# A minibinder against a Micromonosporaceae HEAT repeat-containing protein

Target sequence: MIHAAAGAPEDDDVESVDLDWERGGNLNHCREPGDVDAAFDRAEEHVGVALIALVYNHPDTDAVLPRVARGLRSPNPETRRQSLLALMHTARLHGRVDATTVELLHGLLTDRTPISAGSPYEVRGTATQTVGDLQAFLPPEQLPDWVNHFSDY

Starting binder sequence: MMTLKEYQDLIAEASTAIANESPPEELEKIAKRAKKAYRELRASKDNAEELKKAKDEIFDLIDDLAEMILAYQTGLKFPSKFKRRRSRYR

Predicted complex (target, then binder):
């Protein structure tokens, strides 16, 4: 098949299609902060994937970071995990984070909630990785001392 | 601190894993090692040109690994041609 959807990321019609919140299959096209806000309001299972897509697709860091913060506060542990990934990609792609998201990261270092029922992996594991990501992608002067001195076992 | 040869071996290992599209578990382990190596090189007071080159190469590999790992994590291809300002901290 030579279909635009399968390998044509430059096809604007693909970016305008309805997002598949139930399955998450096209959420990489999410680009509007308002669509993410609405997904949070509906408690969509895959809102964290859409948040990562927002980080890639929306250039205004000041619009992106409040949504990352909202995801870091989510009652859904998988959404908190995916929001930690979004925070890392914000650091990588936008070159900065903010004090709110870093403070939320700090709180997640002690979050023993399994990422899903029965999982051996806890939210705090991803949070620990995310501190290391911020150390790698951001200058030390942008980060508080606790991040700069954090030692990942 | 790793030796120059050890940094160069890590670069080769990461480059090979990227080229072979290695499994995500392997990519994640390499990425963790690469981030540690990058932090060591960034903190080093040794101004040898080969170490500065290794630092830059490792940073680029970390960026490439992050893209590949995300593709595995989500099953989705994010826009590769979207131009974003990237961190240039070194």

All structures and outcomes here are predictions from a model, and none has been tested in the lab.

## Where helix 3 meets the loop

Introducing Leu70 to Met and Leu76 to Val into the binder decreases its predicted affinity, so the starting design remains the incumbent. On helix 3, Leu70 lies against the target's Ile52, Tyr56 and His89, and Met gives up Ile52. In the loop, the shorter Val76 keeps target Asn28 but loses Gly25. Binder Gln73 gains a contact with target Leu85, but the thinner packing at either mutated site could outweigh it.

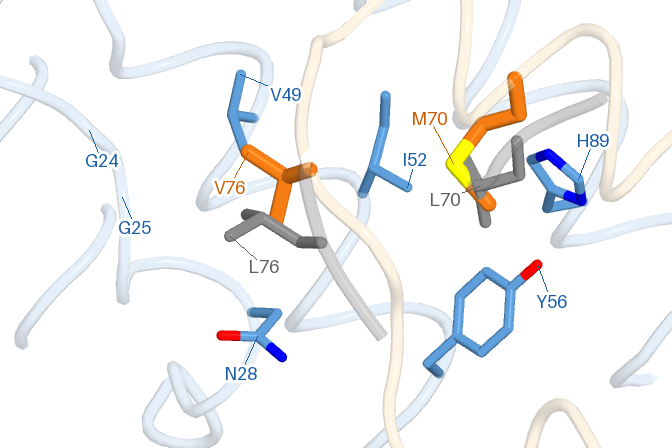
Leu70 to Met and Leu76 to Val near target Gly25, Asn28, Ile52, Tyr56 and His89, with old side chains gray, new ones orange and target residues blue. Here and below, any dashes link polar atoms that lie close in one sampled model; a bond that most other predictions lack is treated as absent in the text.

## The helix 2 face

The mutant combining Tyr38 to Phe with Lys52 to Glu improves modelled binding and becomes the incumbent. Either ring at binder position 38 rests on target Ala136, so that contact does not need the hydroxyl. Binder position 52, on helix 3, has no lasting contact as Lys or Glu. Gln73 again picks up target Leu85, but the contacts do not clearly explain the gain, and neither mutation can be credited alone.

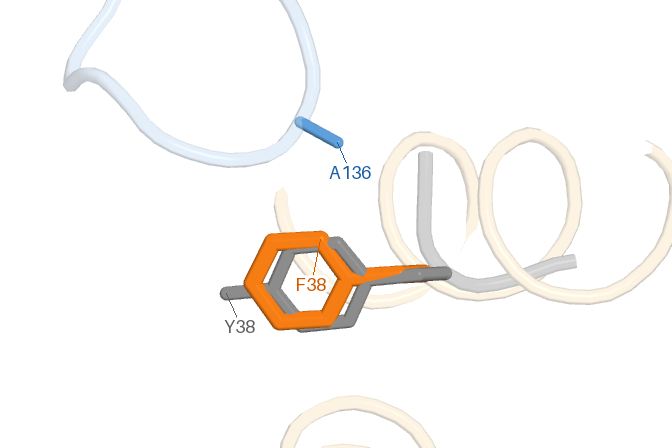
Tyr38 to Phe beside target Ala136.

If we introduce Arg39 to Lys and Phe82 to Gly, predicted binding holds steady, and the incumbent stays. Like Arg, Lys39 lies against target Gln135 and hydrogen bonds to it. In the loop, Phe82 only grazes target Tyr56 and Asn57, so Gly has little to lose. The binder shifts and its Lys32 loses a salt bridge to target Asp152, at no evident net cost.

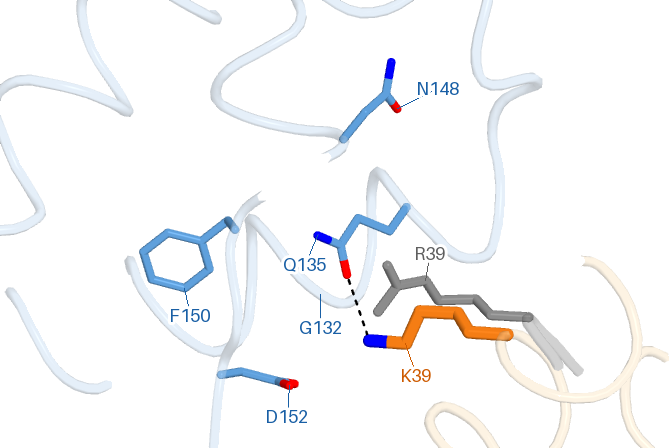
Arg39 to Lys near target Gln135, Asn148 and Asp152.

Introducing Lys35 to Arg lowers the binder's computed affinity, and the mutation is dropped. Arg keeps the salt bridge to target Asp133 and the contact with Ala136, and also presses against Asp133. The bulkier guanidinium group may fit less comfortably, but no lost contact accounts for the result.

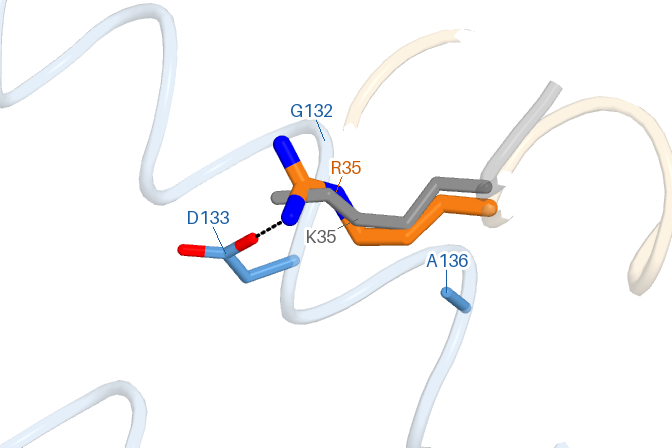
Lys35 to Arg beside target Gly132, Asp133 and Ala136.

## The loop and the two contact helices

Relative to the incumbent, the Leu76 to Gln mutant reduces predicted binding. Gln forms hydrogen bonds to the target backbone at Gly24, Leu27 and Asn28 and still sits against Asn28, but it loses Leu's contact with Gly25. An amide must shed water to enter an interface, and the new bonds may not repay both that cost and the loss of nonpolar surface.

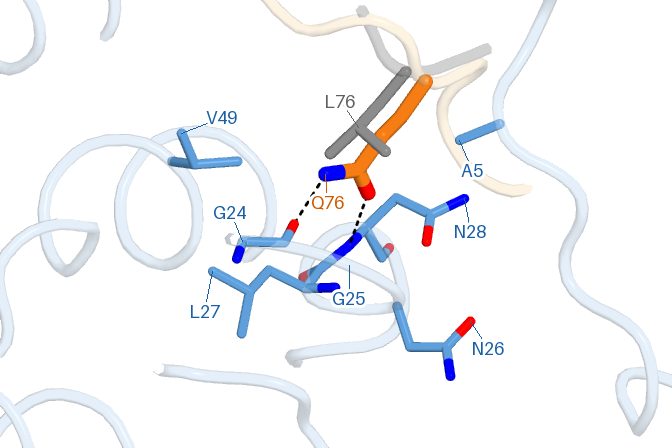
Leu76 to Gln near target Gly24, Gly25, Leu27 and Asn28.

If we introduce Leu70 to Phe, the model gives far looser binding. Phe retains target Ile52 but loses Tyr56 and His89. The binder also moves, and its Glu67 no longer hydrogen bonds to target Tyr56 or lies against Tyr56 and Arg92. The ring is probably too large for the space Leu fills, and so disturbs the neighbouring contacts.

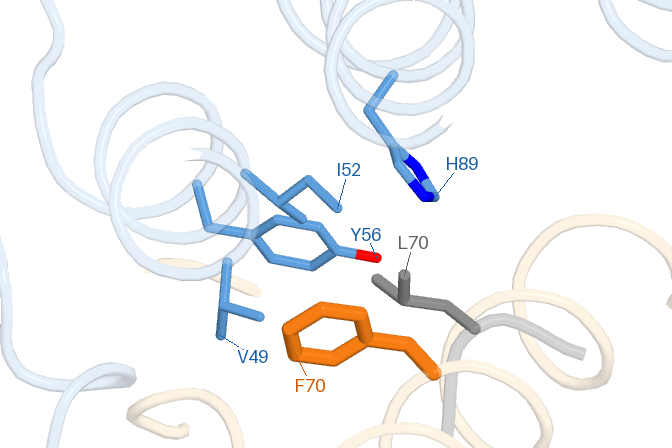
Leu70 to Phe among target Val49, Ile52, Tyr56 and His89.

Introducing Arg39 to Lys together with Arg90 to His decreases predicted affinity. Lys39 preserves the interactions with target Gln135 and adds a contact with Ala136, while the binder's terminal residue 90 has no stable partner in either form. The binder settles in a different position, but the contacts do not reveal which mutation is responsible for the decline.

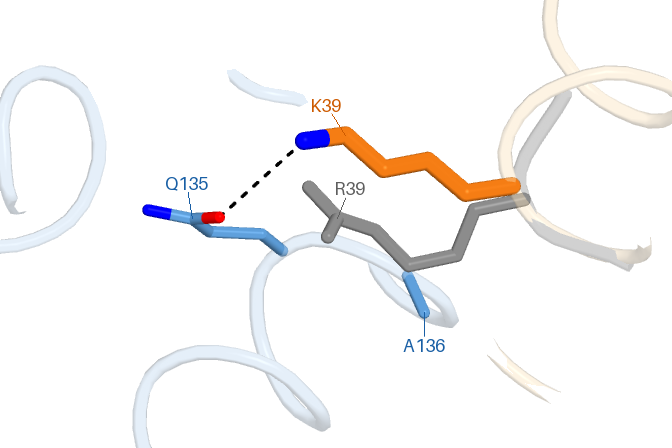
Arg39 to Lys near target Gln135 and Ala136, with the old binder superimposed on the new pose.

The Glu67 to Lys mutant greatly reduces modelled binding relative to the incumbent. From helix 3, Glu67 hydrogen bonds to target Tyr56, forms a salt bridge with Arg92 and lies against both. Lys merely brushes Tyr56, and its positive charge is likely repelled by Arg92. Binder Leu70 and Gln73 also lose target His89 and Leu85, respectively. New contacts from binder Lys35 to target Asp133 and binder Thr74 to target Val49 do not compensate.

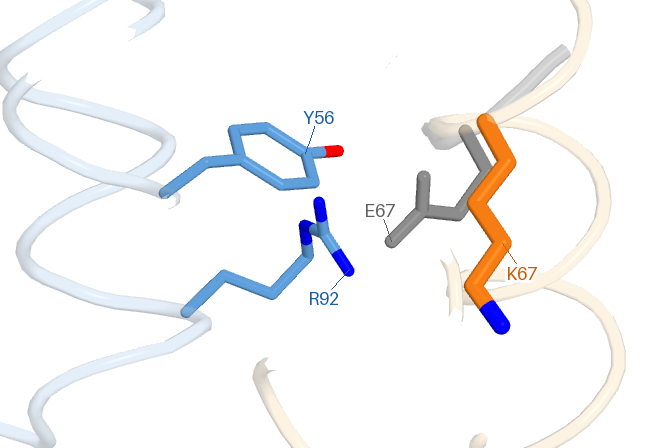
Glu67 to Lys beside target Tyr56 and Arg92.

If we introduce Leu76 to Tyr, we see tighter predicted binding, and this mutant becomes the incumbent. Where Leu touches target Gly25 and Asn28, Tyr spreads across Gly24, Leu27, Asn28 and Val49 and hydrogen bonds to the Gly24 backbone. Binder Phe78 now reaches target Val49 too. Since Gln at position 76 also bonds to the backbone yet fares worse than Leu, the benefit probably comes from broad aromatic packing, perhaps helped by the hydrogen bond.

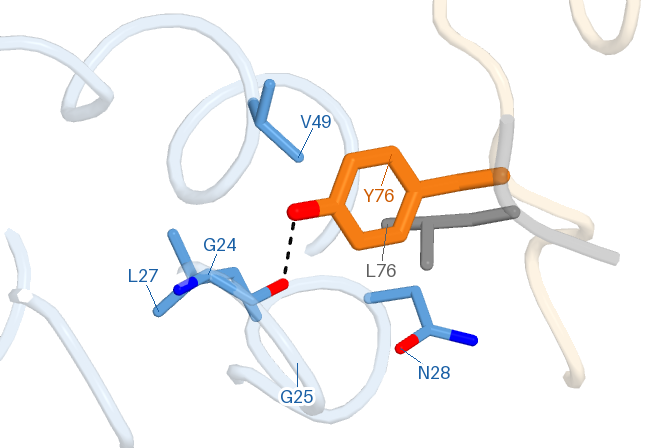
Leu76 to Tyr among target Gly24, Gly25, Leu27, Asn28 and Val49.

Introducing Lys77 to Val leaves computed affinity about the same, so Lys stays. This loop residue hydrogen bonds to target Asn28 through its own backbone. Val makes the same bond, which likely explains why the side chain matters little.

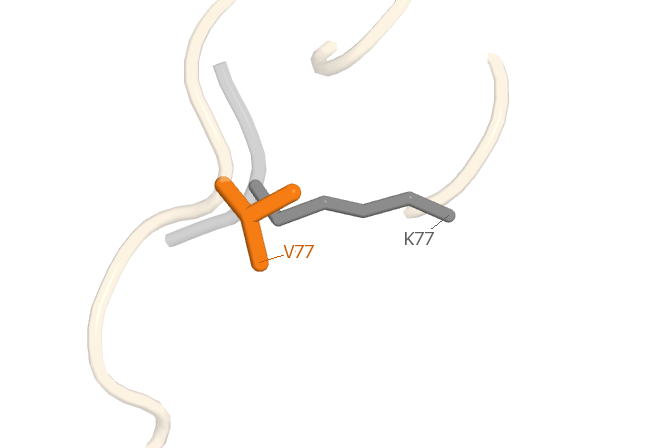
Lys77 to Val, with no target residue near enough to be drawn.

The Glu67 to Asp mutant does essentially nothing to predicted binding and is not kept. The shorter Asp loses the packing against target Tyr56 and Arg92 but preserves the hydrogen bond and salt bridge. Set beside the Lys mutant, this suggests that the carboxylate matters more than the length of the chain carrying it.

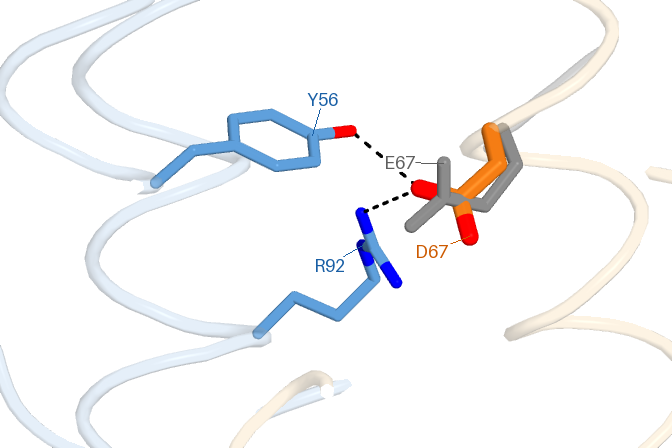
Glu67 to Asp beside target Tyr56 and Arg92.

## The arginines of helix 2

If we introduce Arg39 to His and Arg42 to Ile, the prediction is looser binding. His39 still touches target Gln135 but makes no hydrogen bond. Arg42 bonds to the target backbone at Gln135, Ala136 and Leu138, whereas Ile, with no side-chain donor, makes no lasting contact. Either loss could explain the outcome.

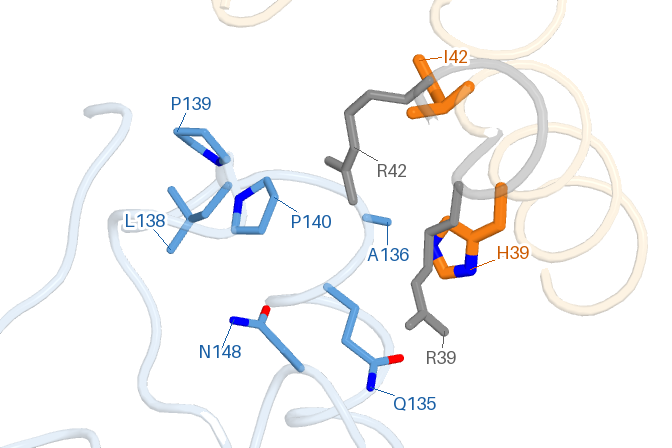
Arg39 to His and Arg42 to Ile near target Gln135, Ala136 and Leu138.

Introducing Arg42 to Gln alone also decreases predicted affinity. Gln can donate hydrogen bonds, yet it only skims target Gln135 and makes none of Arg's bonds to the backbone. The position seems to need the reach and multiple donors of Arg, which neither Gln nor Ile matches.

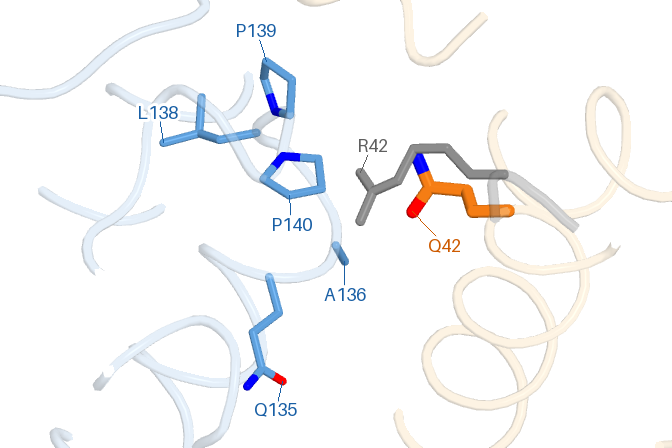
Arg42 to Gln near target Gln135, Ala136 and Leu138.

## The helix 3 face

Pairing Glu57 to Gln with Glu67 to Asp does essentially nothing to modelled binding, and the incumbent stands. Binder position 57 has no persistent contact before or after. Asp67 again keeps the polar bonds to target Tyr56 and Arg92 without the packing. Binder Asp63 adds a backbone hydrogen bond to target Arg92, and binder Phe82 meets target Asn57, with no clear net benefit.

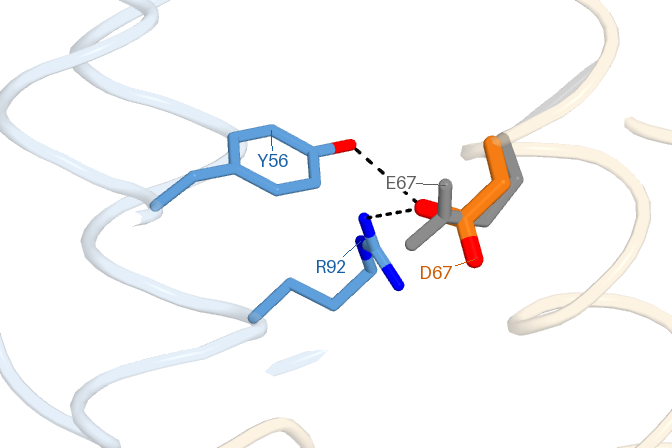
Glu67 to Asp in the double mutant, beside target Tyr56 and Arg92.

If we introduce Ile62 to Leu, computed binding stays level, and Ile is retained. Both isomers rest against target Phe137, which apparently accepts either shape. The binder gains contacts from Lys35, Arg39 and Arg42 to target Asp133, Asn148 and Pro140, respectively, a reminder that added contacts need not improve a design.

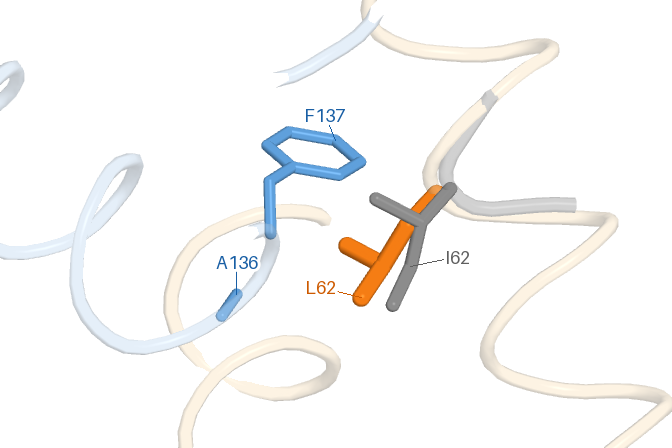
Ile62 to Leu beside target Ala136 and Phe137.

## The whole interface

The best design carries Tyr38 to Phe, Lys52 to Glu and Leu76 to Tyr. Its predicted binding is far better than that of the starting design, and its interface is modelled with confidence.

Final binder sequence: MMTLKEYQDLIAEASTAIANESPPEELEKIAKRAKKAFRELRASKDNAEELEKAKDEIFDLIDDLAEMILAYQTGYKFPSKFKRRRSRYR

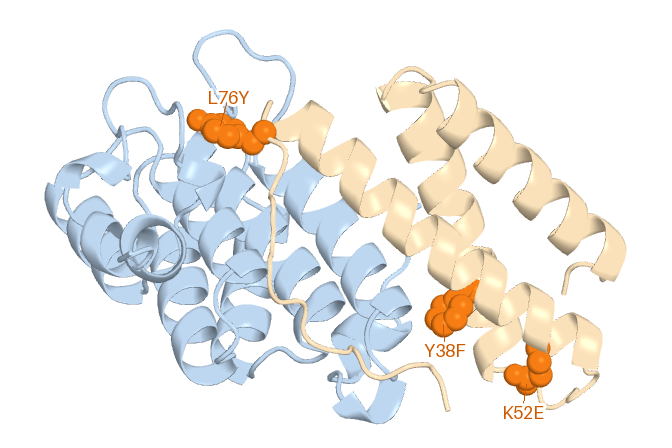
The final complex, with the target pale blue, the binder pale orange and the side chains that differ from the start as orange spheres.

In the binder's loop, the predictions favor Tyr76 against target Gly24, Leu27, Asn28 and Val49, over both Leu and the polar, flexible Gln. Binder Phe78, never varied, covers the adjoining target surface from Val49 to Tyr56, while position 77 works through its backbone and accepts Lys or Val.

On helix 3, they favor an acid at 67, either Glu or Asp, for target Tyr56 and Arg92, along with Leu at 70 and an aliphatic residue at 62 for target Phe137. The main things to avoid are a positive charge at 67 and a bulky ring at 70.

On helix 2, they favor Lys over Arg at 35 for target Asp133, and Arg over shorter residues at 42 for the target backbone around Gln135. A long hydrogen-bond donor appears to suit 39, where Arg is the safest choice. Phe38 against target Ala136 is favored too, though only tested together with binder Glu52.